Substitutions in an antibody Fv against 8-oxo-dGTP diphosphatase

The starting design is an antibody Fv modelled against 8-oxo-dGTP diphosphatase from Fusobacteriaceae. All structures and binding outcomes here are predictions, with no measurements behind them.

Target: MKKVIEVVGAILENSNGEIFCAMRPEGKTFPGMWEFPGGKIEHNEEPEKALEREILEELNIYIRTGELFDEVEKEYEKFIINLLCYRCTILDFSGFKLLEHQDFKWVKKEELKNLNWVPTDIPTVDKLMNSL

Starting design: VH: EVQLQQSGPELVKPGASVKISCKASGYTFTKHDINWVKQSPEKSLEWIGEMDPEDGDTTYNQNFKAKATLTVDQSSSTAYMQLKSLTSEDSAVYYCARLFYDEDDYFLTALDVWGTGTTVTVSS VL: DIQMTQSPASLSASVGATVTITCRTSENVVNALAWYQQRQGKSPQLLVYAARNLADGVPSRFSGSGSGTQYSLKINSLQSEDVARYYCQHTFFYPSTFGGGTQLEIK

Structure prediction before any mutation:
């Protein structure tokens, strides 16, 4: 059967209720499309630790992983992505840098659909817009 | 060194079958899918199919579903392609190739190592 | 199936020239596009994946660019060893398809 790739994503919310959104770089597939920051869970790695590691690698910030917000299975022609999106607490934003993404935005929940999202992330975007 | 060593050239008559081998070395055989590609005498490339050596799961180009069968022997790290009911249209060089997956973006795939090639000539 | 239109079918250029080969796709392939070099009598070799990422060991005079439905391979400072046939391939959808190829000659 198709390979399943386990991926984590971070729901980062600021004091204004805005969600952190990141634009994929030109060197990857889906370039210029928007996603929740995160990445692949490595072998024998717990999802929460994978997420904290990926956010440090991508954004140079420290977070604490909170509750699982959404779990999405997206079937692509060649692969299945199992995306686990967690609500996160930002512990330290002072070192923030885009180390992999080409752009970012803090976006009001009601405006999230205005971005061109990677298809895997769309169900979680919809859930954020509908539940809060 | 990652290598894909293919079996030698085949000269066969119309209607026959051939089985091409592709022996992998230098990497963990089950971690990468094997693709098969046909190169015509006119140098066009056609993707034949893709096979997961871990479980033998295969995806075929519809144009080759009746022609090719992809199999694997994990114990010898060898992939196989059988071509049946051969005609002059099947005369080509056939390649196996390893599918590369980028660690950070698994949609970043390509055929990073190609086999040595197997020339099949179907006498008319 | 996604059609891959590669151009030119052949080209000839002097050592030191800059050449560009293009690949148009019938649908957006989301940057999942690879370039291969095949020297005469040899197996193809990966040059570029994901439209612009050079494979290990590929000289920096090669570069890939493009997005959506239009992609290019550029060779700066052409060398005699660059005589080969070049192919693009999309890798996101089934079946994967290749461009028709470009034969590059010196002179």
């Amino acid at each position: 059967m198709k390979k399943v790739i386990e991926v984590v994503g971070a729901i980062l919310e600021n004091s204004n209720g805005e969600i952190f959104c990141a634009m994929r770089p030109e060197g990857k597939t889906f370039p210029g499309m928007w996603e929740f920051p995160g990445g692949k869970i490595e072998h024998n790695e717990e999802p929460e630790k994978a997420l904290e590691r990926e956010i440090l690698e991508e954004l140079n910030i420290y977070i604490r992983t909170g509750e699982l917000f959404d779990e999405v299975e997206k079937e692509y022609e060649k692969f299945i992505i199992n995306l686990l999106c967690y609500r996160c607490t930002i512990l330290d934003f002072s070192g923030f840098k885009l180390l992999e993404h080409q752009d970012f935005k803090w976006v009001k929940k009601e405006e999230l659909k205005n971005l061109n999202w990677v298809p895997t992330d769309i169900p979680t975007v919809d859930k954020l817009m509908n539940s809060l | 060194e990652v290598q894909l060593q293919q079996s030698g050239p085949e000269l066969v008559k119309p209607g026959a079958s051939v089985k091409i081998s592709c022996k992998a070395s230098g990497y963990t055989f089950t971690k990468h899918d094997i693709n098969w590609v046909k190169q015509s005498p006119e140098k066009s490339l056609e993707w034949i199919g893709e096979m997961d050596p871990e479980d033998g799961d295969t995806t075929y180009n519809q144009n080759f579903k009746a022609k090719a069968t992809l199999t694997v022997d994990q114990s010898s790290s060898t992939a196989y392609m059988q071509l049946k009911s051969l005609t002059s249209e099947d005369s080509a060089v056939y390649y196996c190739a390893r599918l590369f997956y980028d660690e950070d973006d698994y949609f970043l795939t390509a055929l990073d190592v190609w086999g040595t090639g197997t020339t099949v000539t179907v006498s008319s | 199936d996604i059609q891959m239109t590669q151009s030119p079918a052949s080209l000839s250029a002097s050592v030191g020239a800059t050449v560009t080969i293009t690949c148009r796709t019938s649908e957006n392939v989301v940057n999942a596009l690879a370039w291969y070099q095949q020297r005469q009598g040899k197996s193809p070799q990966l040059l570029v994946y994901a439209a612009r990422n050079l494979a290990d060991g590929v000289p920096s005079r090669f570069s890939g660019s493009g997005s959506g439905t239009q992609y290019s391979l550029k060779i700066n400072s052409l060398q005699s060893e660059d005589v080969a046939r070049y192919y693009c391939q999309h890798t996101f959808f089934y079946p994967s398809t290749f461009g028709g190829g470009t034969q590059l000659e010196i002179k």

H: and L: mark the heavy and light chains, each numbered sequentially, and unprefixed residues belong to the target. CDR-H3 reaches a hydrophobic patch of Ile5, Phe30, Tyr76, Phe79 and Ile81. The light chain holds the loop from Glu26 to Pro31, along with Glu77 and Lys78, while H:Asp33 and H:Asp52 form salt bridges with Lys3. Each variant is built from, and compared with, the best design so far.

1. What do H:Y106L, H:F107L and L:R52V do, given that both aromatics rest on the hydrophobic patch and L:Arg52 hydrogen-bonds to the Glu26 backbone? The variant comes out behind in the prediction. Neither leucine reaches Ile81, and the valine only grazes the loop. Thinner coverage and the lost bond may both matter.

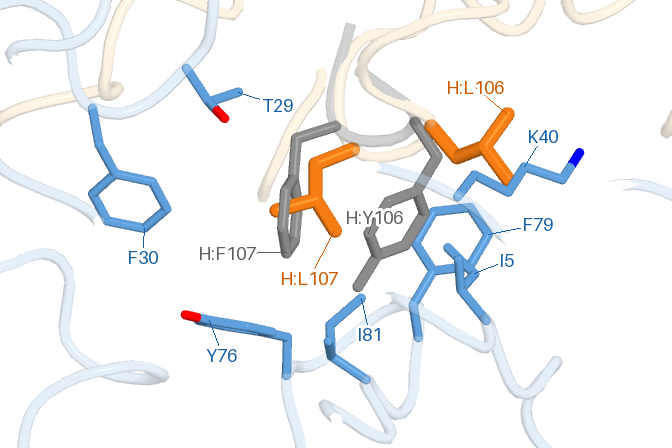
H:Y106L and H:F107L near Ile5, Phe79 and Ile81, with old side chains gray, new ones orange and target residues blue. Throughout, dashed lines are the polar contacts of just the one model drawn; only those that persist from model to model count as bonds in the text.

2. L:Phe92 lies against Phe30 and Tyr76, while L:Ser96 has no lasting contact, so what follows from L:F92W with L:S96P? Predicted affinity is about unchanged, and neither is kept. The tryptophan trades Tyr76 for Thr29, the proline brushes Lys78, and L:Val30 loses its backbone bond to Phe30. Gains and losses may cancel.

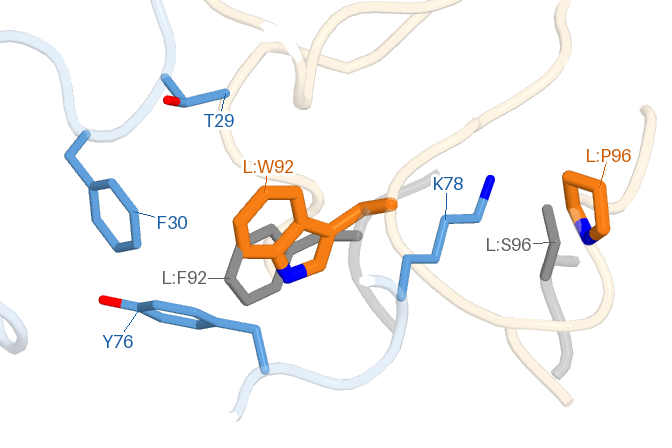
L:F92W and L:S96P with Thr29, Phe30, Tyr76 and Lys78.

3. How does H:D33Y, at a salt bridge to Lys3, fare alongside L:F92Y, beside Phe30 and Tyr76? Predicted affinity falls. H:Tyr33 touches Lys3 without pairing charges, L:Tyr92 keeps only Phe30, and CDR-H3 loses some hydrophobic contact. Either substitution could be responsible.

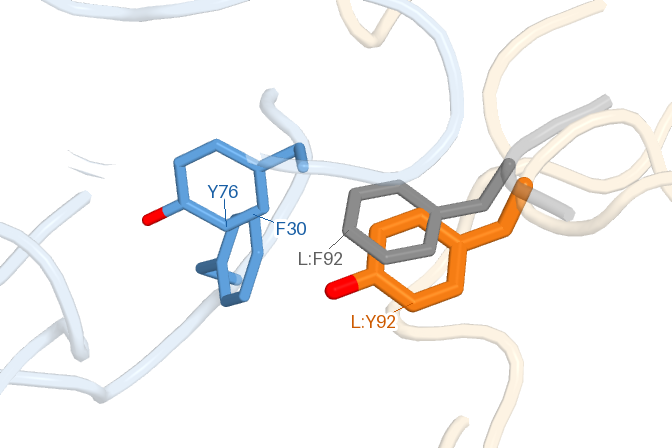
L:F92Y beside Phe30 and Tyr76.

4. H:Phe107 spans much of the patch, L:Val30 bonds backbone to backbone with Phe30, and L:Phe92 meets Phe30 and Tyr76; what comes of H:F107P, L:V30F and L:F92W? The variant comes out ahead in the prediction and becomes the best design so far. The proline sits on Ile5 and Phe79, L:Phe30 meets the target's Phe30, and the tryptophan covers Thr29, Phe30, Tyr76 and Phe79. H:Tyr106 also reaches Arg24 and Thr29. The smaller proline may make room for these rings, apparently outweighing the loss of the Lys3 salt bridges.

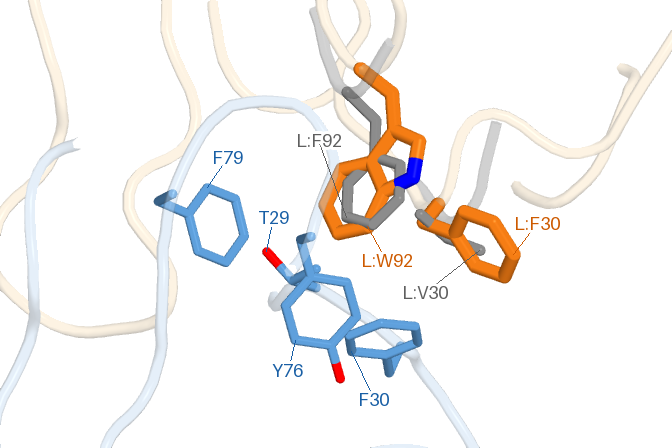
L:V30F and L:F92W among Thr29, Phe30, Tyr76 and Phe79.

5. What about H:D57E, L:N31D and L:Y94L, where the old residues bond to the target backbone at Met1, at Glu26 and Lys28, and at Glu77, respectively? By the model, this variant is far less likely to bind, and it cannot be placed reliably. No contacts can be read, though aspartate lacks the side-chain hydrogen-bond donor of asparagine.

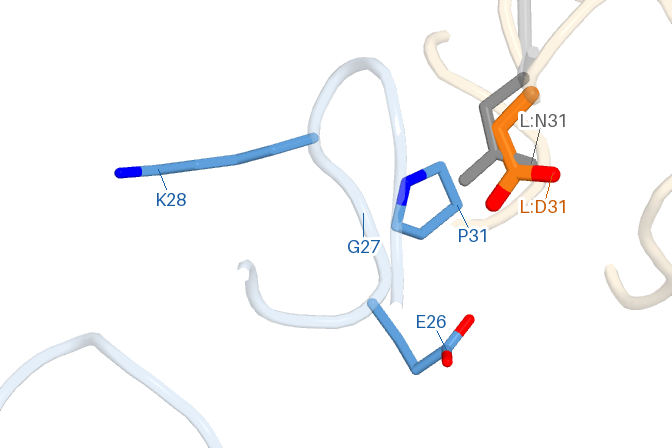
L:N31D with Glu26, Gly27, Lys28 and Pro31.

6. H:Asp55 grazes Met1, H:Glu103 bonds through its backbone to Lys40, and L:Phe30 leans on Phe30, so where do H:D55Y, H:E103K and L:F30Y lead? The predicted effect is negative. H:Tyr55 finds no partner, L:Tyr30 still meets Phe30, and H:Lys103 hardly reaches Lys40, perhaps repelled by it. The Lys3 salt bridges return, but H:Tyr106 slips off Arg24, Thr29 and Phe30.

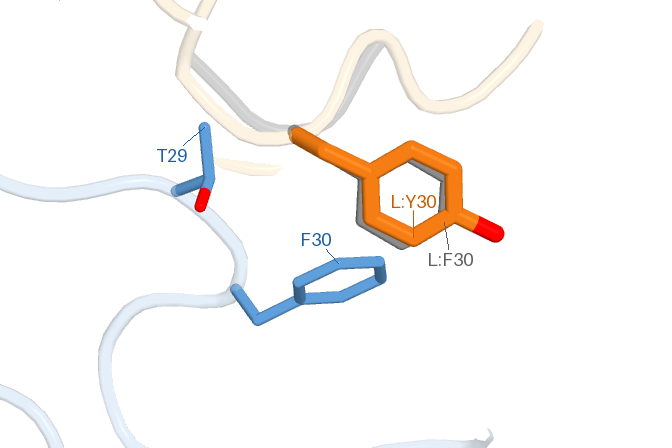
L:F30Y next to Thr29 and Phe30.

7. What happens with L:N31Y and L:A50Y, replacing the asparagine bonded to Glu26 and Lys28 and an alanine that skims Gly27? The pair is predicted to destabilize the complex greatly. L:Tyr31 lies against Pro31 and Met33, and L:Tyr50 against Thr29. Added bulk seems a poor substitute for the backbone hydrogen bonds.

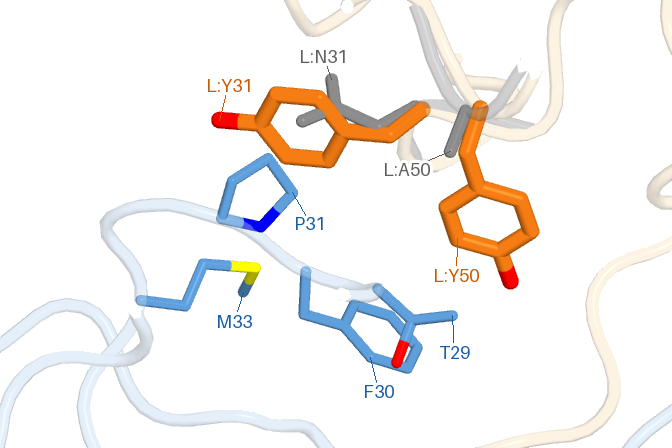
L:N31Y and L:A50Y near Thr29, Pro31 and Met33, with the old binder laid onto the new pose.

8. H:Glu103 holds Lys40, H:Tyr106 fills the patch and bonds to Thr120, and L:Arg52 bonds to Glu26; how do H:E103W, H:Y106E and L:R52K compare? Predicted affinity falls sharply. The tryptophan meets Lys3, Ile5 and Lys40, and the lysine pairs with Glu26, but H:Glu106 retains only Phe30. Replacing a ring with a charge in hydrophobic surroundings is probably costly.

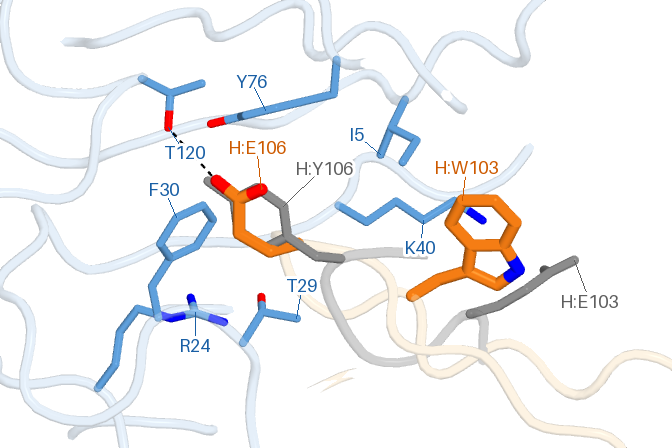
H:E103W and H:Y106E near Ile5, Arg24, Phe30, Lys40 and Thr120.

9. And H:Y106N with L:F30E, which exchange the rings on the patch and on Phe30 for polar groups? This variant lands behind in the prediction. H:Asn106 hydrogen-bonds to Lys40, away from the patch, and L:Glu30 bonds to the Phe30 backbone. These bonds apparently do not repay the lost aromatic packing.

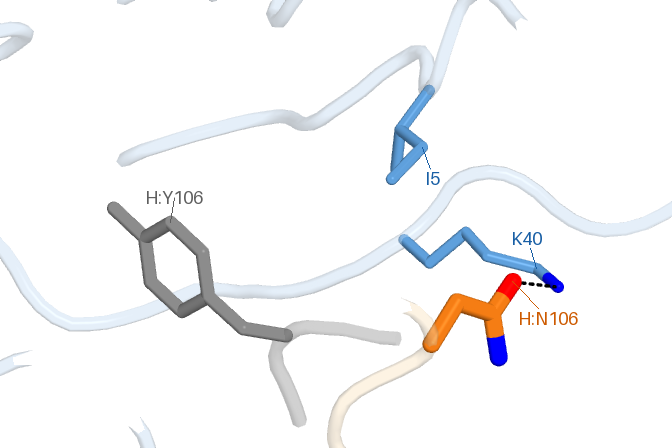
H:Y106N near Ile5 and Lys40, with the old binder laid onto the new pose.

10. With H:Tyr106 across the patch and H:Pro107 on Ile5 and Phe79, what is the effect of H:Y106T and H:P107L? The predicted effect is strongly negative. The threonine reaches just Ile5 and Phe79, the leucine just Phe79, and L:Trp92 loses Phe79. The interlocking of the loops seems to come undone.

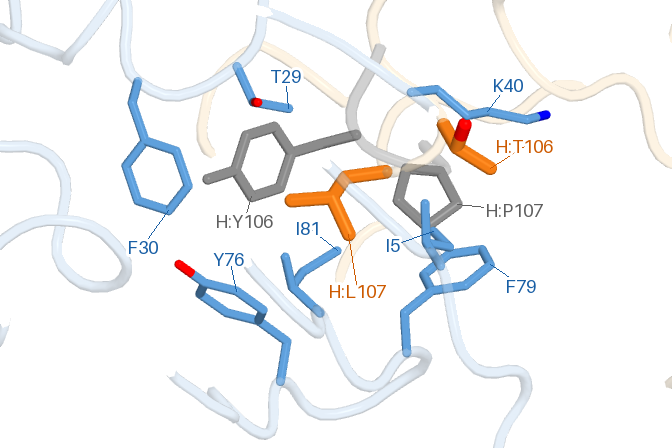
H:Y106T and H:P107L with Ile5, Tyr76, Phe79 and Ile81.

11. H:Asp105 pairs with Arg24, L:Asn31 bonds to the loop backbone, and L:Tyr94 lies along Glu77 and Lys78; what do H:D105Q, L:N31Q and L:Y94E bring? Binding becomes much less likely, by the model. H:Gln105 turns to Val7 and Glu35, leaving Arg24 to H:Asp104. L:Gln31 keeps only Pro31, suggesting that amide length matters, and L:Glu94 sits against the like-charged Glu77.

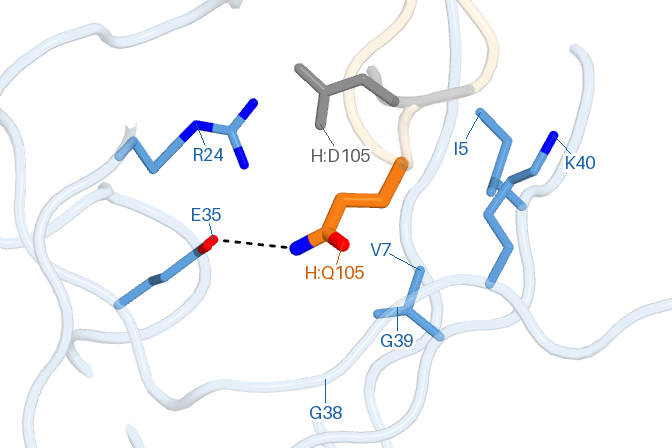
H:D105Q near Val7, Arg24 and Glu35.

12. Neither H:Ile34 nor L:Ala32 steadily touches the target, so what do H:I34L and L:A32Q change? Predicted affinity rises, and both are carried forward. L:Gln32 hydrogen-bonds to Thr29, while the leucine makes no lasting contact. The new bond is the likelier cause, although an indirect effect of the leucine remains possible.

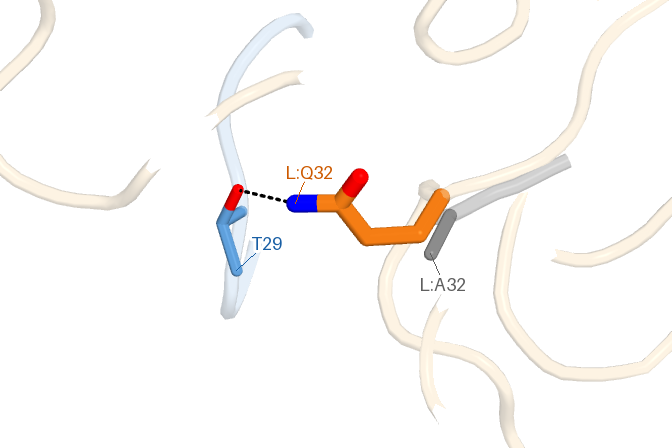
L:A32Q beside Thr29.

13. How does L:N31Y, at the bonds to Glu26 and Lys28, fare with L:F93Q, whose old ring rests on Glu77? The variant comes out far behind in the prediction, with no trustworthy binding geometry. Losing the asparagine's bonds is a plausible cause, but there are no contacts to confirm it.

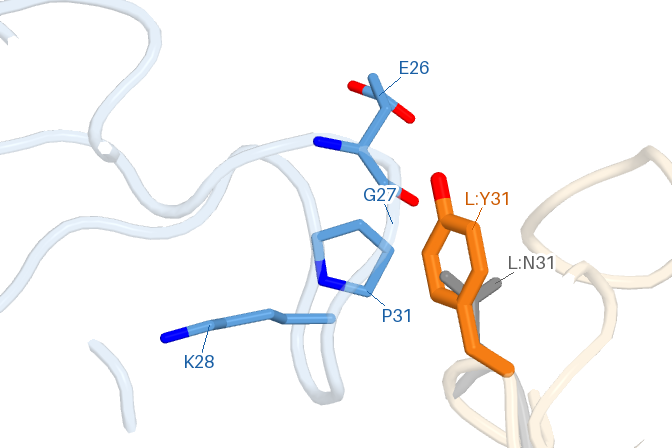
L:N31Y near Glu26, Lys28 and Pro31, with the variant laid onto the earlier design's pose.

14. H:Asp52 now has no steady partner, and H:Pro107 touches Ile5 and Phe79; what results from H:D52N with H:P107S? Predicted affinity drops steeply. H:Asn52 stays unengaged, while the serine bonds to Thr29 and gives up Ile5, and H:Tyr106 loses Arg24. Proline's rigid ring may have been holding CDR-H3 in shape.

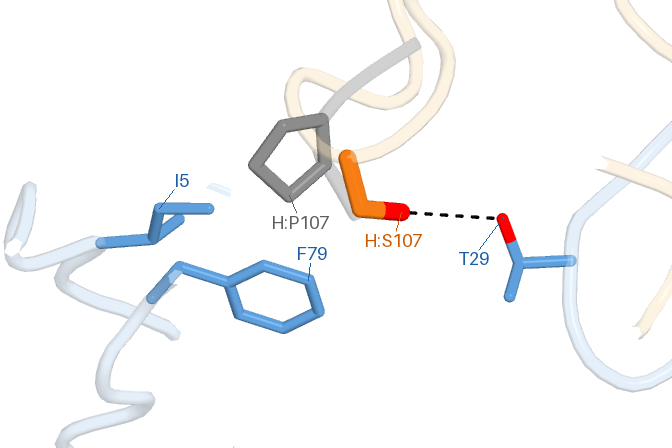
H:P107S with Ile5, Thr29 and Phe79.

15. What of L:N53R and L:S96P, at positions currently without steady target contact? They are predicted to stabilize the complex, giving a new best design so far. The arginine merely brushes Gly27 and the proline Lys78, which explains little. Elsewhere H:Glu103 settles against Lys40 and L:Phe30 reaches Met33, so the benefit may be indirect.

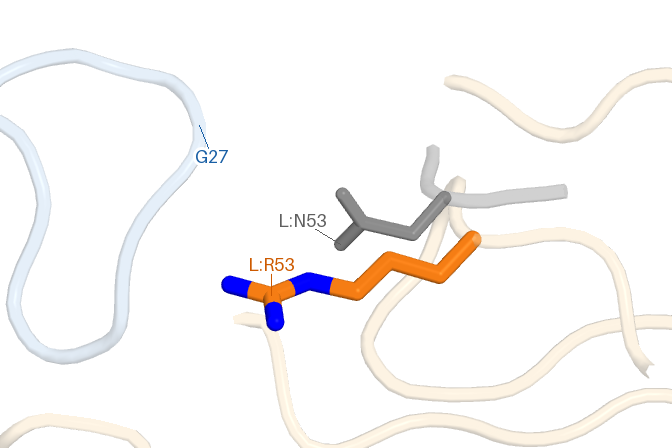
L:N53R near Gly27.

16. H:Glu103 forms a salt bridge with Lys40, and L:Phe30 covers Phe30 and Met33; what do H:E103P and L:F30V do? The predicted effect is negative and large. The proline cannot pair with Lys40, and the valine regains its backbone bond to Phe30 but misses Met33. H:Tyr106 also loses Thr120. Restored Lys3 salt bridges evidently do not compensate.

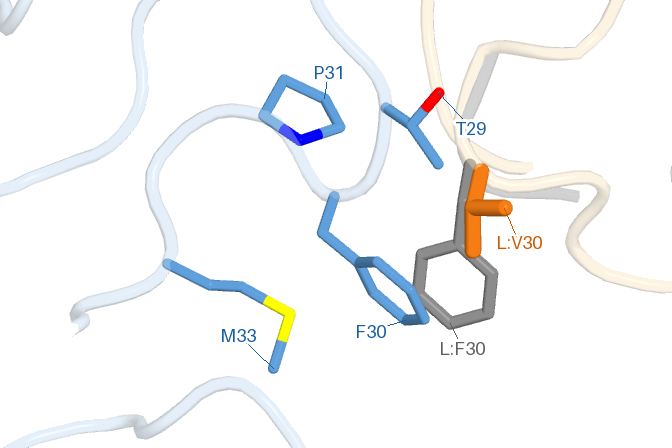
L:F30V with Thr29, Phe30, Pro31 and Met33.

17. How do H:E103D, L:F30G and L:N31H fare, at the contacts with Lys40, with Phe30 and Met33, and with the loop backbone? By the model, the variant is far less likely to bind. The aspartate preserves the salt bridge, but glycine offers only a backbone bond to Phe30, and histidine touches Thr29 and Pro31 without bonding to Glu26 or Lys28. The light-chain losses look like the main cost.

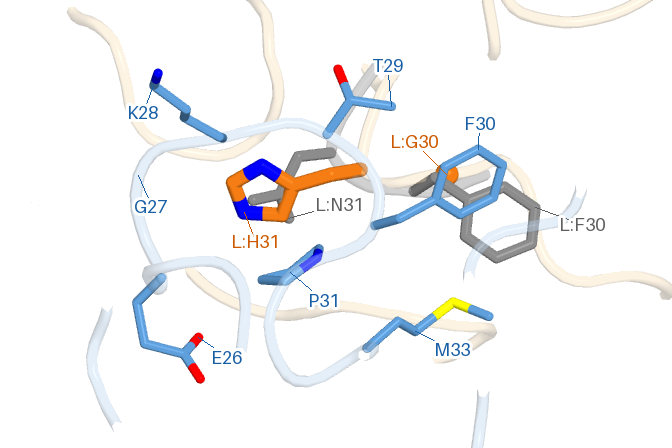
L:F30G and L:N31H near Glu26, Lys28, Phe30, Pro31 and Met33.

The best design overall is variant 15, far ahead of the start in the prediction and with a confidently modelled interface. It carries H:I34L, H:F107P, L:V30F, L:A32Q, L:N53R, L:F92W and L:S96P.

Final design: VH: EVQLQQSGPELVKPGASVKISCKASGYTFTKHDLNWVKQSPEKSLEWIGEMDPEDGDTTYNQNFKAKATLTVDQSSSTAYMQLKSLTSEDSAVYYCARLFYDEDDYPLTALDVWGTGTTVTVSS VL: DIQMTQSPASLSASVGATVTITCRTSENVFNQLAWYQQRQGKSPQLLVYAARRLADGVPSRFSGSGSGTQYSLKINSLQSEDVARYYCQHTWFYPPTFGGGTQLEIK

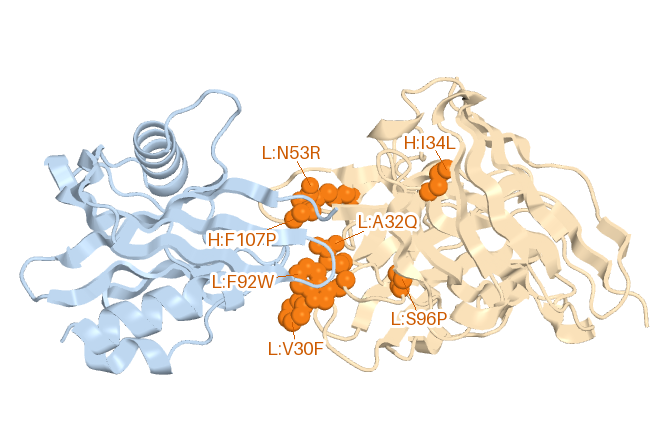
The final complex, target pale blue and binder pale orange, with side chains that differ from the start as orange spheres.

What does this target want? Since the substitutions came in groups, the lessons for single positions are inferences. The predictions favor aromatic cover over Phe30, Tyr76, Phe79 and Ile81, shared between H:Tyr106 and L:Trp92, with a compact proline at H:107 and phenylalanine at L:30. Along the neighboring loop they favor precisely sized polar groups: asparagine at L:31 for the Glu26 and Lys28 backbone, and glutamine at L:32 for Thr29. Acidic side chains at H:103 and H:105 suit Lys40 and Arg24, while L:Phe93 and L:Tyr94 cover Glu77 and Lys78.

The predictions argue against replacing L:Asn31, putting smaller or charged residues at H:106, or trading aromatic packing for extra polar bonds. Salt bridges to Lys3 appear dispensable: the best design lacks them, and every variant that restored them came out behind in the prediction.